Target, a DUF306 domain-containing protein from Bacteroidota: MSFAPQKEIYSLKRKWMLVEFQGFTKEELIQKKAYLDLTHFEKGGGAKMGCNSIFFSVKLKNNHRIHFSGVGSTMMYCDGNMKLEENFGKLLPTITKYQVKGHFLTLKNKNGQTMKFVAEDWD

Starting design, a 67-residue minibinder: QNWSYLQEFMVEVEGKPYLFMMNVKDFGEPLVENMVDIFLEQFPHLKKKKGFLLKFFRKILKIFKKQ

Structure prediction before any mutation:
């Protein structure tokens, strides 16, 4: 199996709200409406972890592997703590694996660091 | 991300500067269009400037994509 199954590609192509990442509280993640948008990932992905827009390319590989590249962002100074977007941008290129279970997405790098999401359209 | 390829770009649109941080090693045409679309979602009042933004970043792409 050299590519992700077609069903998993469609399940991955959603807007994903961030609910677990490092030591950030769920309250902060919810208040910032932190999200990863993979709905059109073949054309490129986007994210917003508070203030700046983040953009990148996405490549799927076999065995639930994923790679984010060309990670960039706008660079505005924004009120409040900007550590979430800084840390997200640093970690995203290190991600190597994804797992979709129903309406939950987990991204993981080879050091065991994770980001966990719930689909925006979960119902 | 390799820091030797991480560059800042400033584009002035309607008299205001907007800064971008991009990894120019991975910079390509689909990323330019994606980036401009995402930027215009954040700044929808600049939608009429899509052509200008694409032209600006496509010039940058040509500089970093030559063999």
């Amino acid at each position: 199996m050299s590519f992700a199954p077609q069903k998993e590609i469609y399940s991955l192509k959603r807007k994903w709200m961030l609910v677990e990442f490092q030591g950030f509280t769920k309250e902060e993640l919810i208040q910032k409406k932190a999200y990863l948008d993979l709905t059109h990932f073949e054309k490129g992905g986007g994210a917003k972890m508070g203030c700046n827009s983040i953009f990148f390319s996405v490549k799927l590989k076999n065995n639930h592997r994923i790679h984010f590249s060309g990670v960039g962002s706008t660079m505005m100074y924004c009120d409040g703590n900007m550590k979430l977007e800084e840390n997200f941008g640093k970690l995203l290129p290190t991600i190597t694996k994804y797992q979709v279970k129903g309406h939950f997405l987990t991204l993981k790098n080879k050091n065991g660091q994770t980001m966990k999401f719930v689909a925006e359209d979960w119902d | 991300q390799n820091w030797s390829y991480l560059q800042e770009f400033m584009v002035e649109v309607e008299g205001k500067p907007y800064l971008f941080m991009m990894n120019v090693k991975d910079f390509g045409e689909p990323l330019v269009e994606n980036m401009v679309d995402i930027f215009l979602e954040q700044f929808p009042h600049l939608k009429k400037k899509k052509g200008f933004l694409l032209k600006f970043f496509r010039k940058i792409l040509k500089i970093f994509k030559k063999q």

The site combined an exposed strand edge with a hydrophobic patch. In the binder's second strand, L19 and M21 formed backbone hydrogen bonds with target M75 and S73, respectively. Binder F20 and M22 from that strand joined L31, M35 and I38 from the first helix around target F55. On one flank, binder N23 and D26 met the target loop at G70; on the other, binder Q42 and F43 lay against target M76.

All structures and changes in binding were computed, not measured in a laboratory. Each candidate was made from the best design so far, called the reference, and compared with it. Mutations always name binder residues.

N23H ranked level with the starting design and was not kept. This second-strand asparagine had rested against target G70, whereas histidine lay against target V71 and formed a main-chain hydrogen bond with it. The extra backbone pairing brought no net gain.

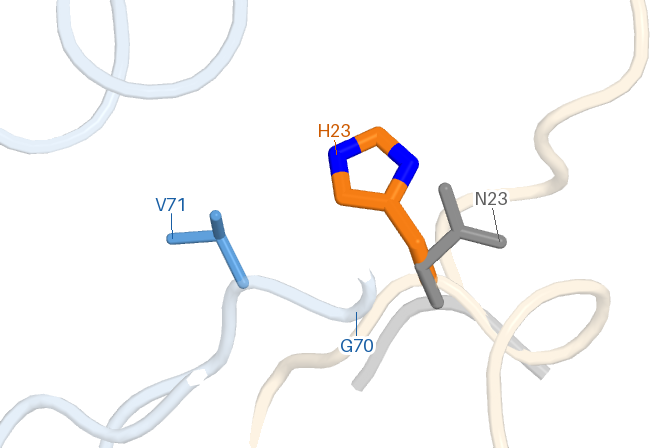
N23H beside target G70 and V71, with the old side chain in gray, the new one in orange and target residues in blue. Here and below, any dashes link polar atoms that lie close in one sampled model; the text goes by what most predictions agree on, which may be fewer bonds.

N34T, in the first helix, also left the ranking unchanged, so asparagine stayed. Both side chains touched target G44, but the hydrogen bond to the target backbone moved from G45 to K43. Binder P30 gained contact with target K43, while binder L31 lost contact with target G70. One short polar residue apparently could stand in for another here.

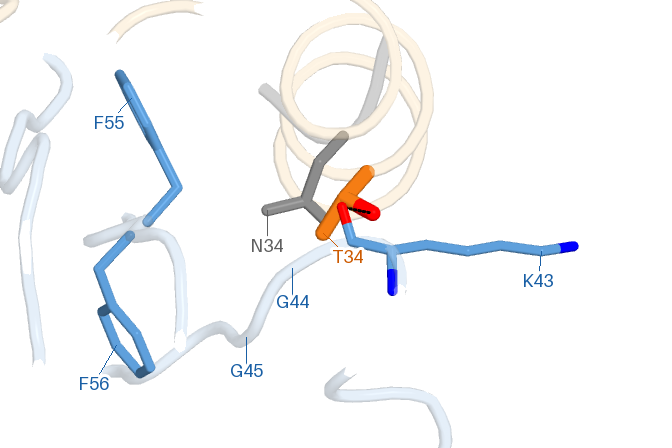
N34T with target K43, G44, G45, F55 and F56.

M35P produced a far poorer predicted binder. Methionine had packed against target F55, and the proline candidate could not be placed reliably on the target. Proline lacks the amide hydrogen that a helical hydrogen bond requires, so it probably disturbed the first helix, which carried several of the side chains surrounding that ring.

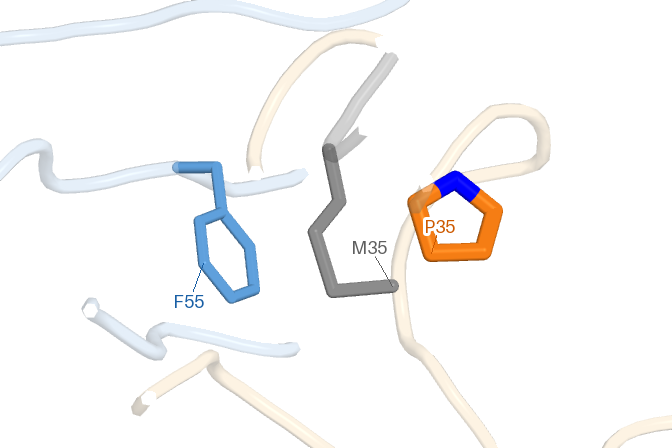
M35P near target F55, with the candidate laid onto the pose of the reference.

With N34Q, the design ranked lower. Asparagine had touched target G44 and bonded to the backbone of G45, but the new complex was too uncertain for its contacts to be read. Glutamine carries the same amide one carbon farther out. Since threonine had been tolerated, the added length was the likely problem so close to the target backbone.

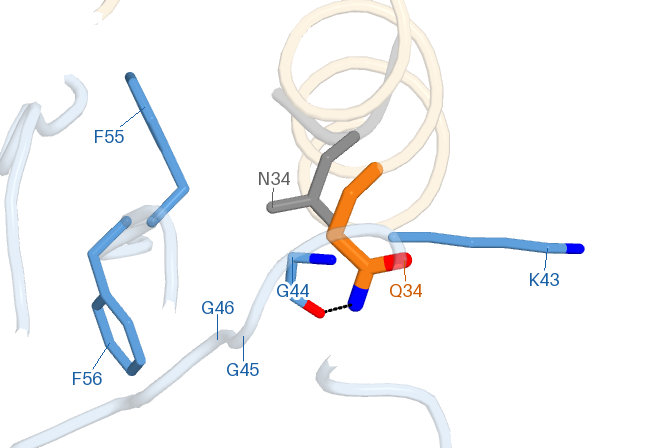
N34Q with target K43 through G46, F55 and F56.

Q42E, at the end of the first helix, made no appreciable difference and was set aside. Glutamine had hydrogen-bonded to target S53 and leaned on M76; glutamate formed a salt bridge with target K48 instead. A polar side chain of the same length seemed to exchange one set of interactions for another of similar worth.

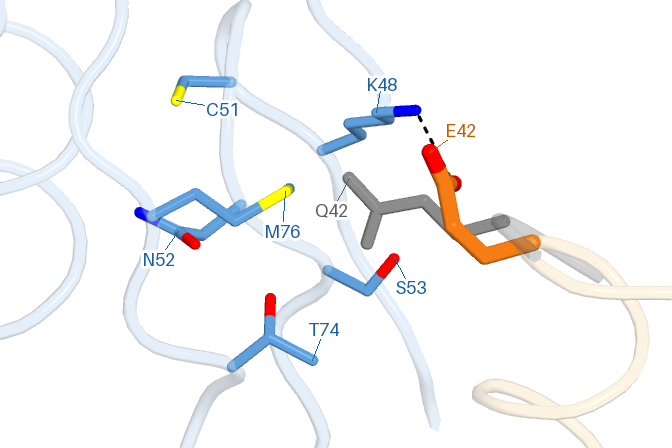
Q42E among target K48, C51, N52, S53, T74 and M76.

The Q42L candidate ranked below the reference. No dependable binding arrangement emerged for it. Leucine might seem a fair partner for target M76, but its side chain can offer neither glutamine's bond to target S53 nor glutamate's pairing with K48, which suggested that the position needed a polar tip.

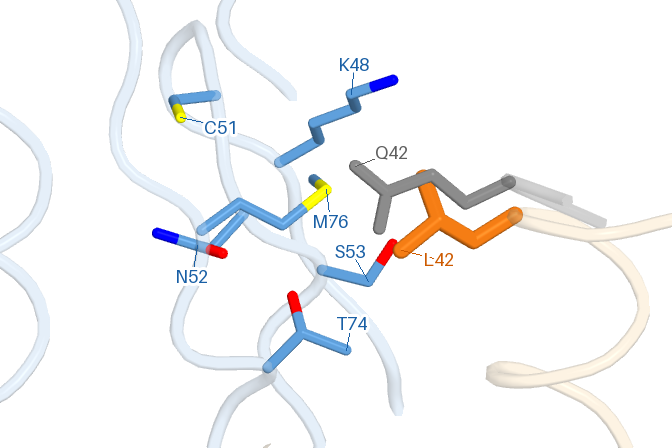
Q42L with target residues including K48, S53 and M76.

D26E gave a better predicted binder and became the reference. In the loop ahead of the first helix, aspartate had touched target S69 and G70 and hydrogen-bonded to the G70 backbone. Glutamate retained both interactions with G70, without the S69 contact. Its longer reach may have let the loop make the same bond with less strain, though the contacts alone did not explain the gain.

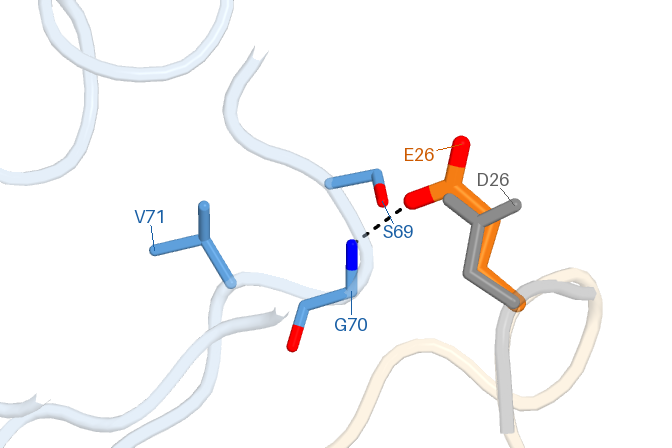
D26E beside target S69, G70 and V71.

I38T ranked lower than this new reference. Threonine still met target F55 from the first helix, as isoleucine had. Binder F39 even gained contact with target T74, and binder Q42 a bond to the backbone of target S53. A smaller, partly polar side chain probably covered the aromatic ring less well, a cost that the additions did not repay.

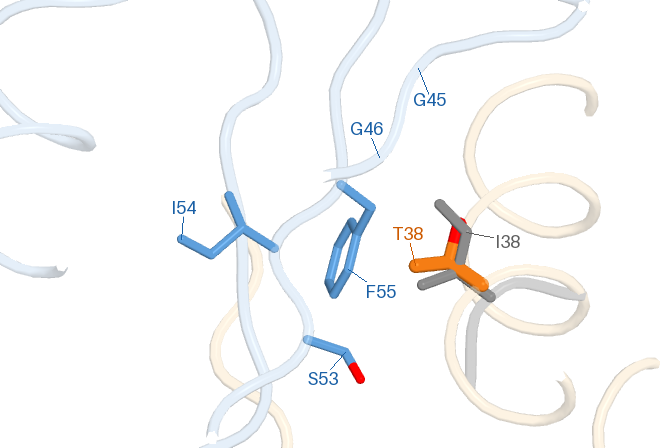
I38T with target G45, G46, S53, I54 and F55.

W3E moved the design higher in the ranking and was carried forward with D26E. The tryptophan, in the binder's N-terminal loop, had no consistent partner on the target, and glutamate only grazed target K90. A weak attraction between opposite charges was possible, as was a benefit from removing a bulky hydrophobic group that had no evident role at the interface.

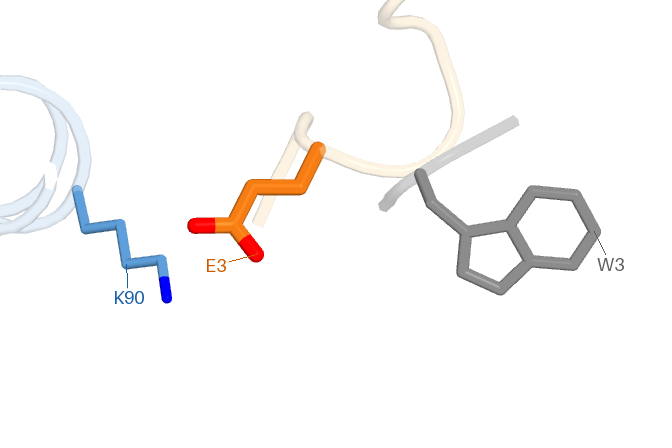
W3E near target K90, with the previous binder laid onto the new pose.

M21R was neither a better nor a poorer predicted binder, and methionine was retained. Arginine preserved both the backbone pairing with target S73 and the packing against M75, while binder E26 settled against target G70. Strand pairing relies on main-chain atoms, and the aliphatic stem of arginine could plausibly do the packing work of methionine.

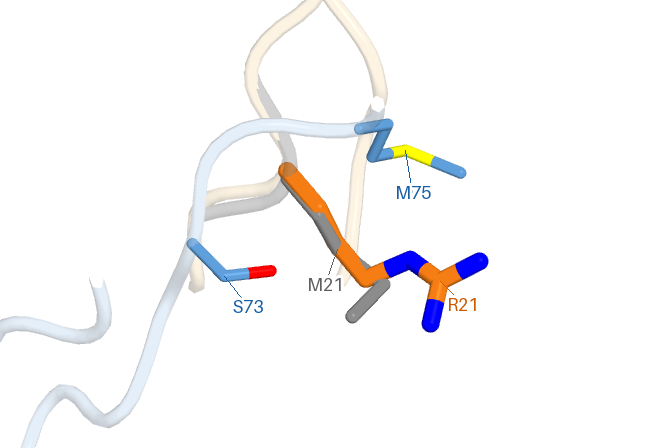
M21R alongside target S73 and M75.

E3Q ranked about the same as the reference, which kept its glutamate. The glancing contact with target K90 disappeared along with the negative charge. Because neither loss mattered much, the earlier gain at this position more likely came from removing tryptophan than from attracting the lysine.

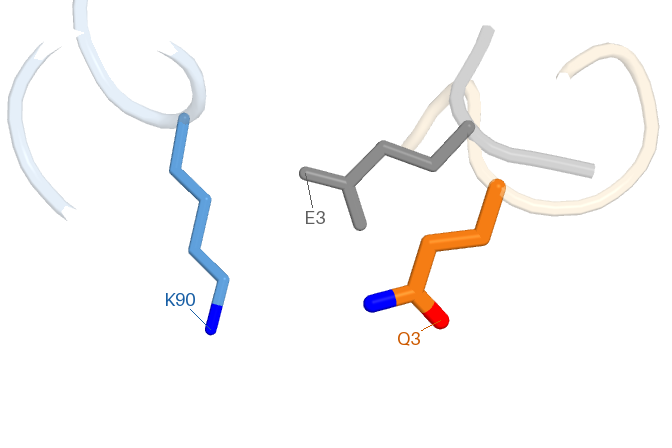
E3Q shown with target K90.

For M35T, predicted binding was essentially unchanged, and the mutation was not adopted. Threonine lay against target F55 as methionine had. Position 35 thus accepted a small, partly polar residue where position 38 had not, supporting the inference that proline had harmed the helix backbone and that the loss of methionine was secondary.

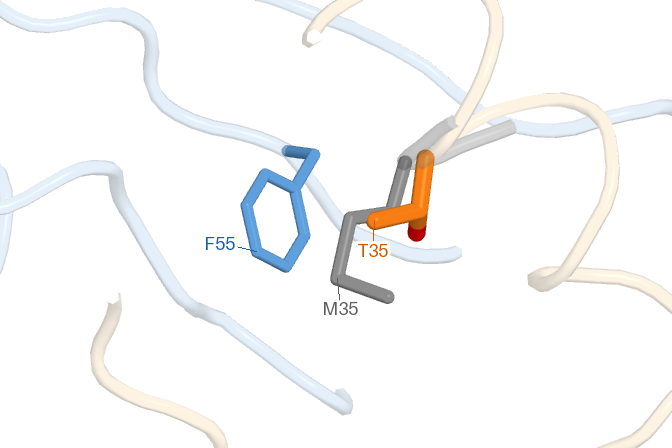
M35T next to target F55.

Q42N made a poorer predicted binder. In the current reference, glutamine hydrogen-bonded to target S53 and to the backbone of C51. Asparagine kept the S53 bond but exchanged C51 for target K48, and binder E26 gained packing against target G70. Polarity alone therefore seemed insufficient: the shorter amide still found partners, but perhaps with less favorable geometry than glutamine or glutamate could achieve.

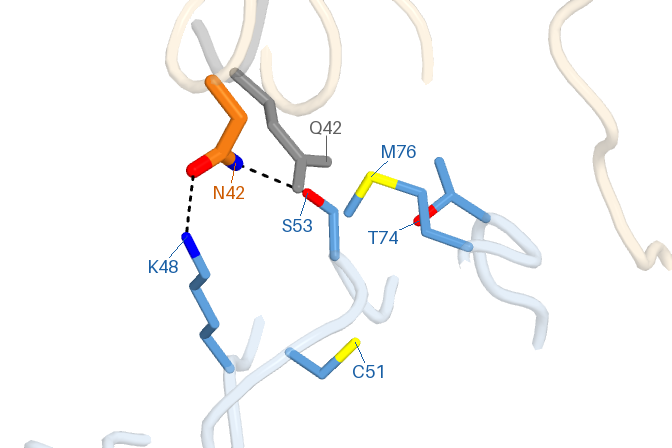
Q42N among target K48, C51, S53, T74 and M76.

F39V, in the first helix, lowered the ranking. Phenylalanine and valine each only brushed target T74, and binder Q42 gained a bond to the backbone of target S53 and contact with M76. These changes did not account for the decline. The large ring may have mattered within the binder, supporting the fold behind its binding face.

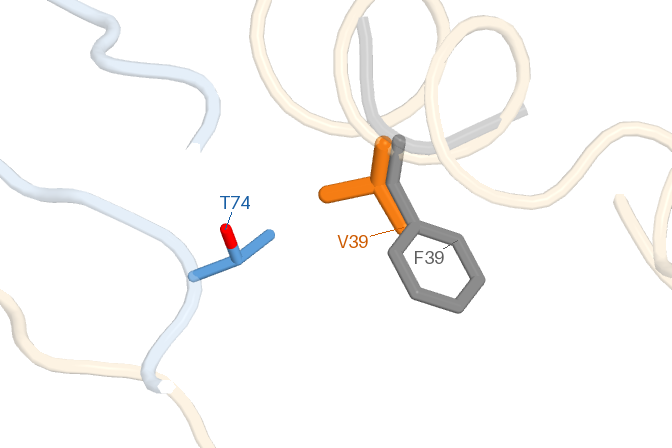
F39V shown with target T74.

The Q42K candidate ranked far lower. Lysine retained the bond to the backbone of target C51 and lay against M76, but it lost the S53 bond and brought a positive charge close to target K48. Repulsion was a likely cause, particularly as glutamate had paired with that same lysine without penalty. Taken together, the mutations here pointed to a polar side chain of glutamine's length with no positive charge.

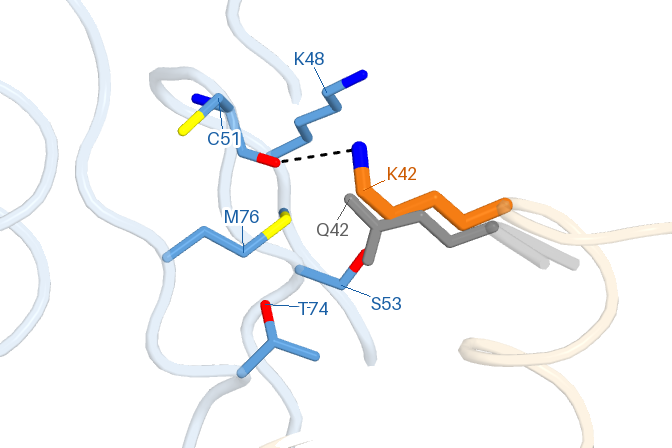
Q42K with target K48, C51, S53, T74 and M76.

F43V yielded a much poorer predicted binder. From the loop just after the first helix, phenylalanine had packed against target M76, whereas valine made no lasting contact with the target. New packing of binder E26 against target G70 and binder Q42 against target K48 did not compensate. Aromatic rings pair well with methionine's polarizable sulfur, and valine was presumably too short to replace that interaction.

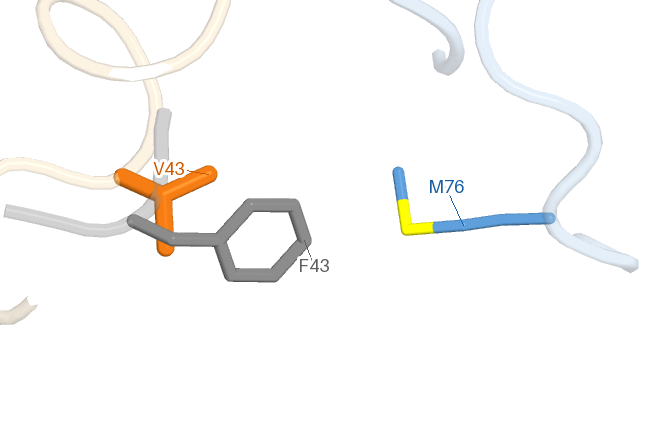
F43V beside target M76.

L31F placed the design below the reference. Leucine, early in the first helix, had spanned target F55, F56 and G70; phenylalanine kept only the aromatic partners. Binder E26 lost its bond to the backbone of target G70, though it gained packing there, and binder N34 and I38 picked up contacts with target K43 and G46, respectively. The bulkier ring seemed to shift the binder away from a fit that leucine allowed.

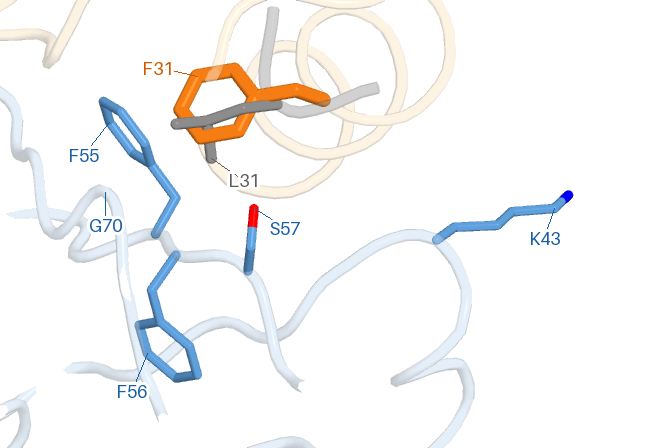
L31F with target K43, F55, F56, S57 and G70.

G28T ranked higher and became the reference. Glycine, in the loop leading into the first helix, had no regular target contact, and threonine came only marginally within reach of target S57. So faint a contact hardly explained the result. Threonine permits fewer backbone conformations than glycine and may have steadied the loop between binder E26 and L31.

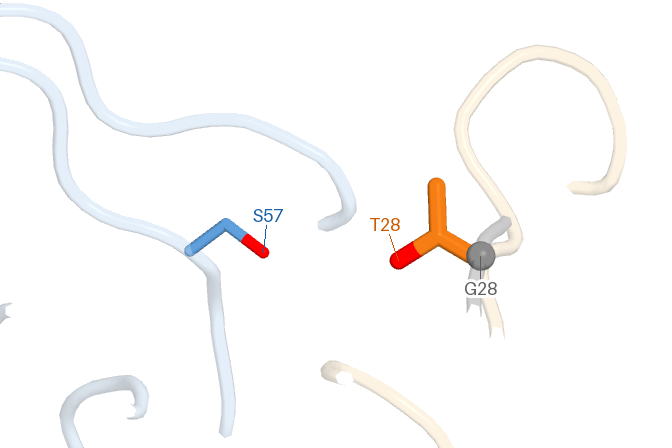
G28T near target S57.

The best design overall was W3E+D26E+G28T, a far better predicted binder than the starting design, with a confidently modelled interface.

Final design: QNESYLQEFMVEVEGKPYLFMMNVKEFTEPLVENMVDIFLEQFPHLKKKKGFLLKFFRKILKIFKKQ

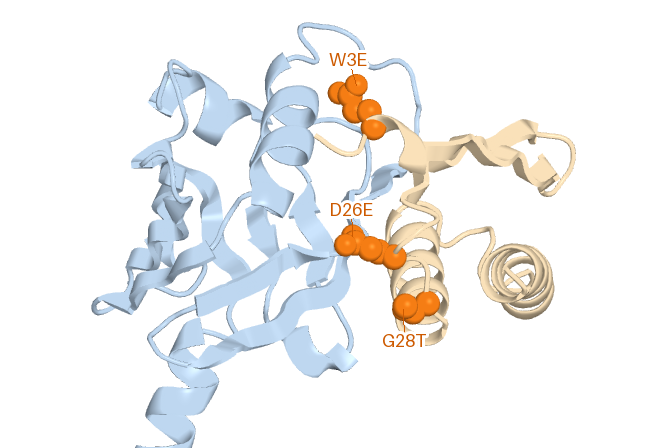
The final complex, with the target in pale blue, the binder in pale orange and the side chains of W3E+D26E+G28T as orange spheres.

For this target, the predictions favored a binder that paired its strand with target S73 and M75 and surrounded target F55 with hydrophobic side chains at binder positions 20, 22, 31, 35 and 38. Leucine suited position 31 better than a larger ring, and isoleucine suited 38 better than threonine. Position 35 tolerated threonine, and the backbone-paired position 21 accepted arginine. Beside this patch, the preferred binder had phenylalanine at 43 to reach target M76, and glutamine or glutamate at 42 to engage target C51 and S53 or K48. It also had a short polar residue at 34 and glutamate at 26, both bonding to the target backbone.

Binder positions with little direct contact mattered too: the predictions favored phenylalanine at 39, threonine over glycine at 28, and glutamate or glutamine over tryptophan at 3. They weighed against a longer amide at 34 and a shorter or nonpolar residue at 42, and most heavily against proline within the helix at 35, a positive charge facing target K48, and loss of the ring against target M76.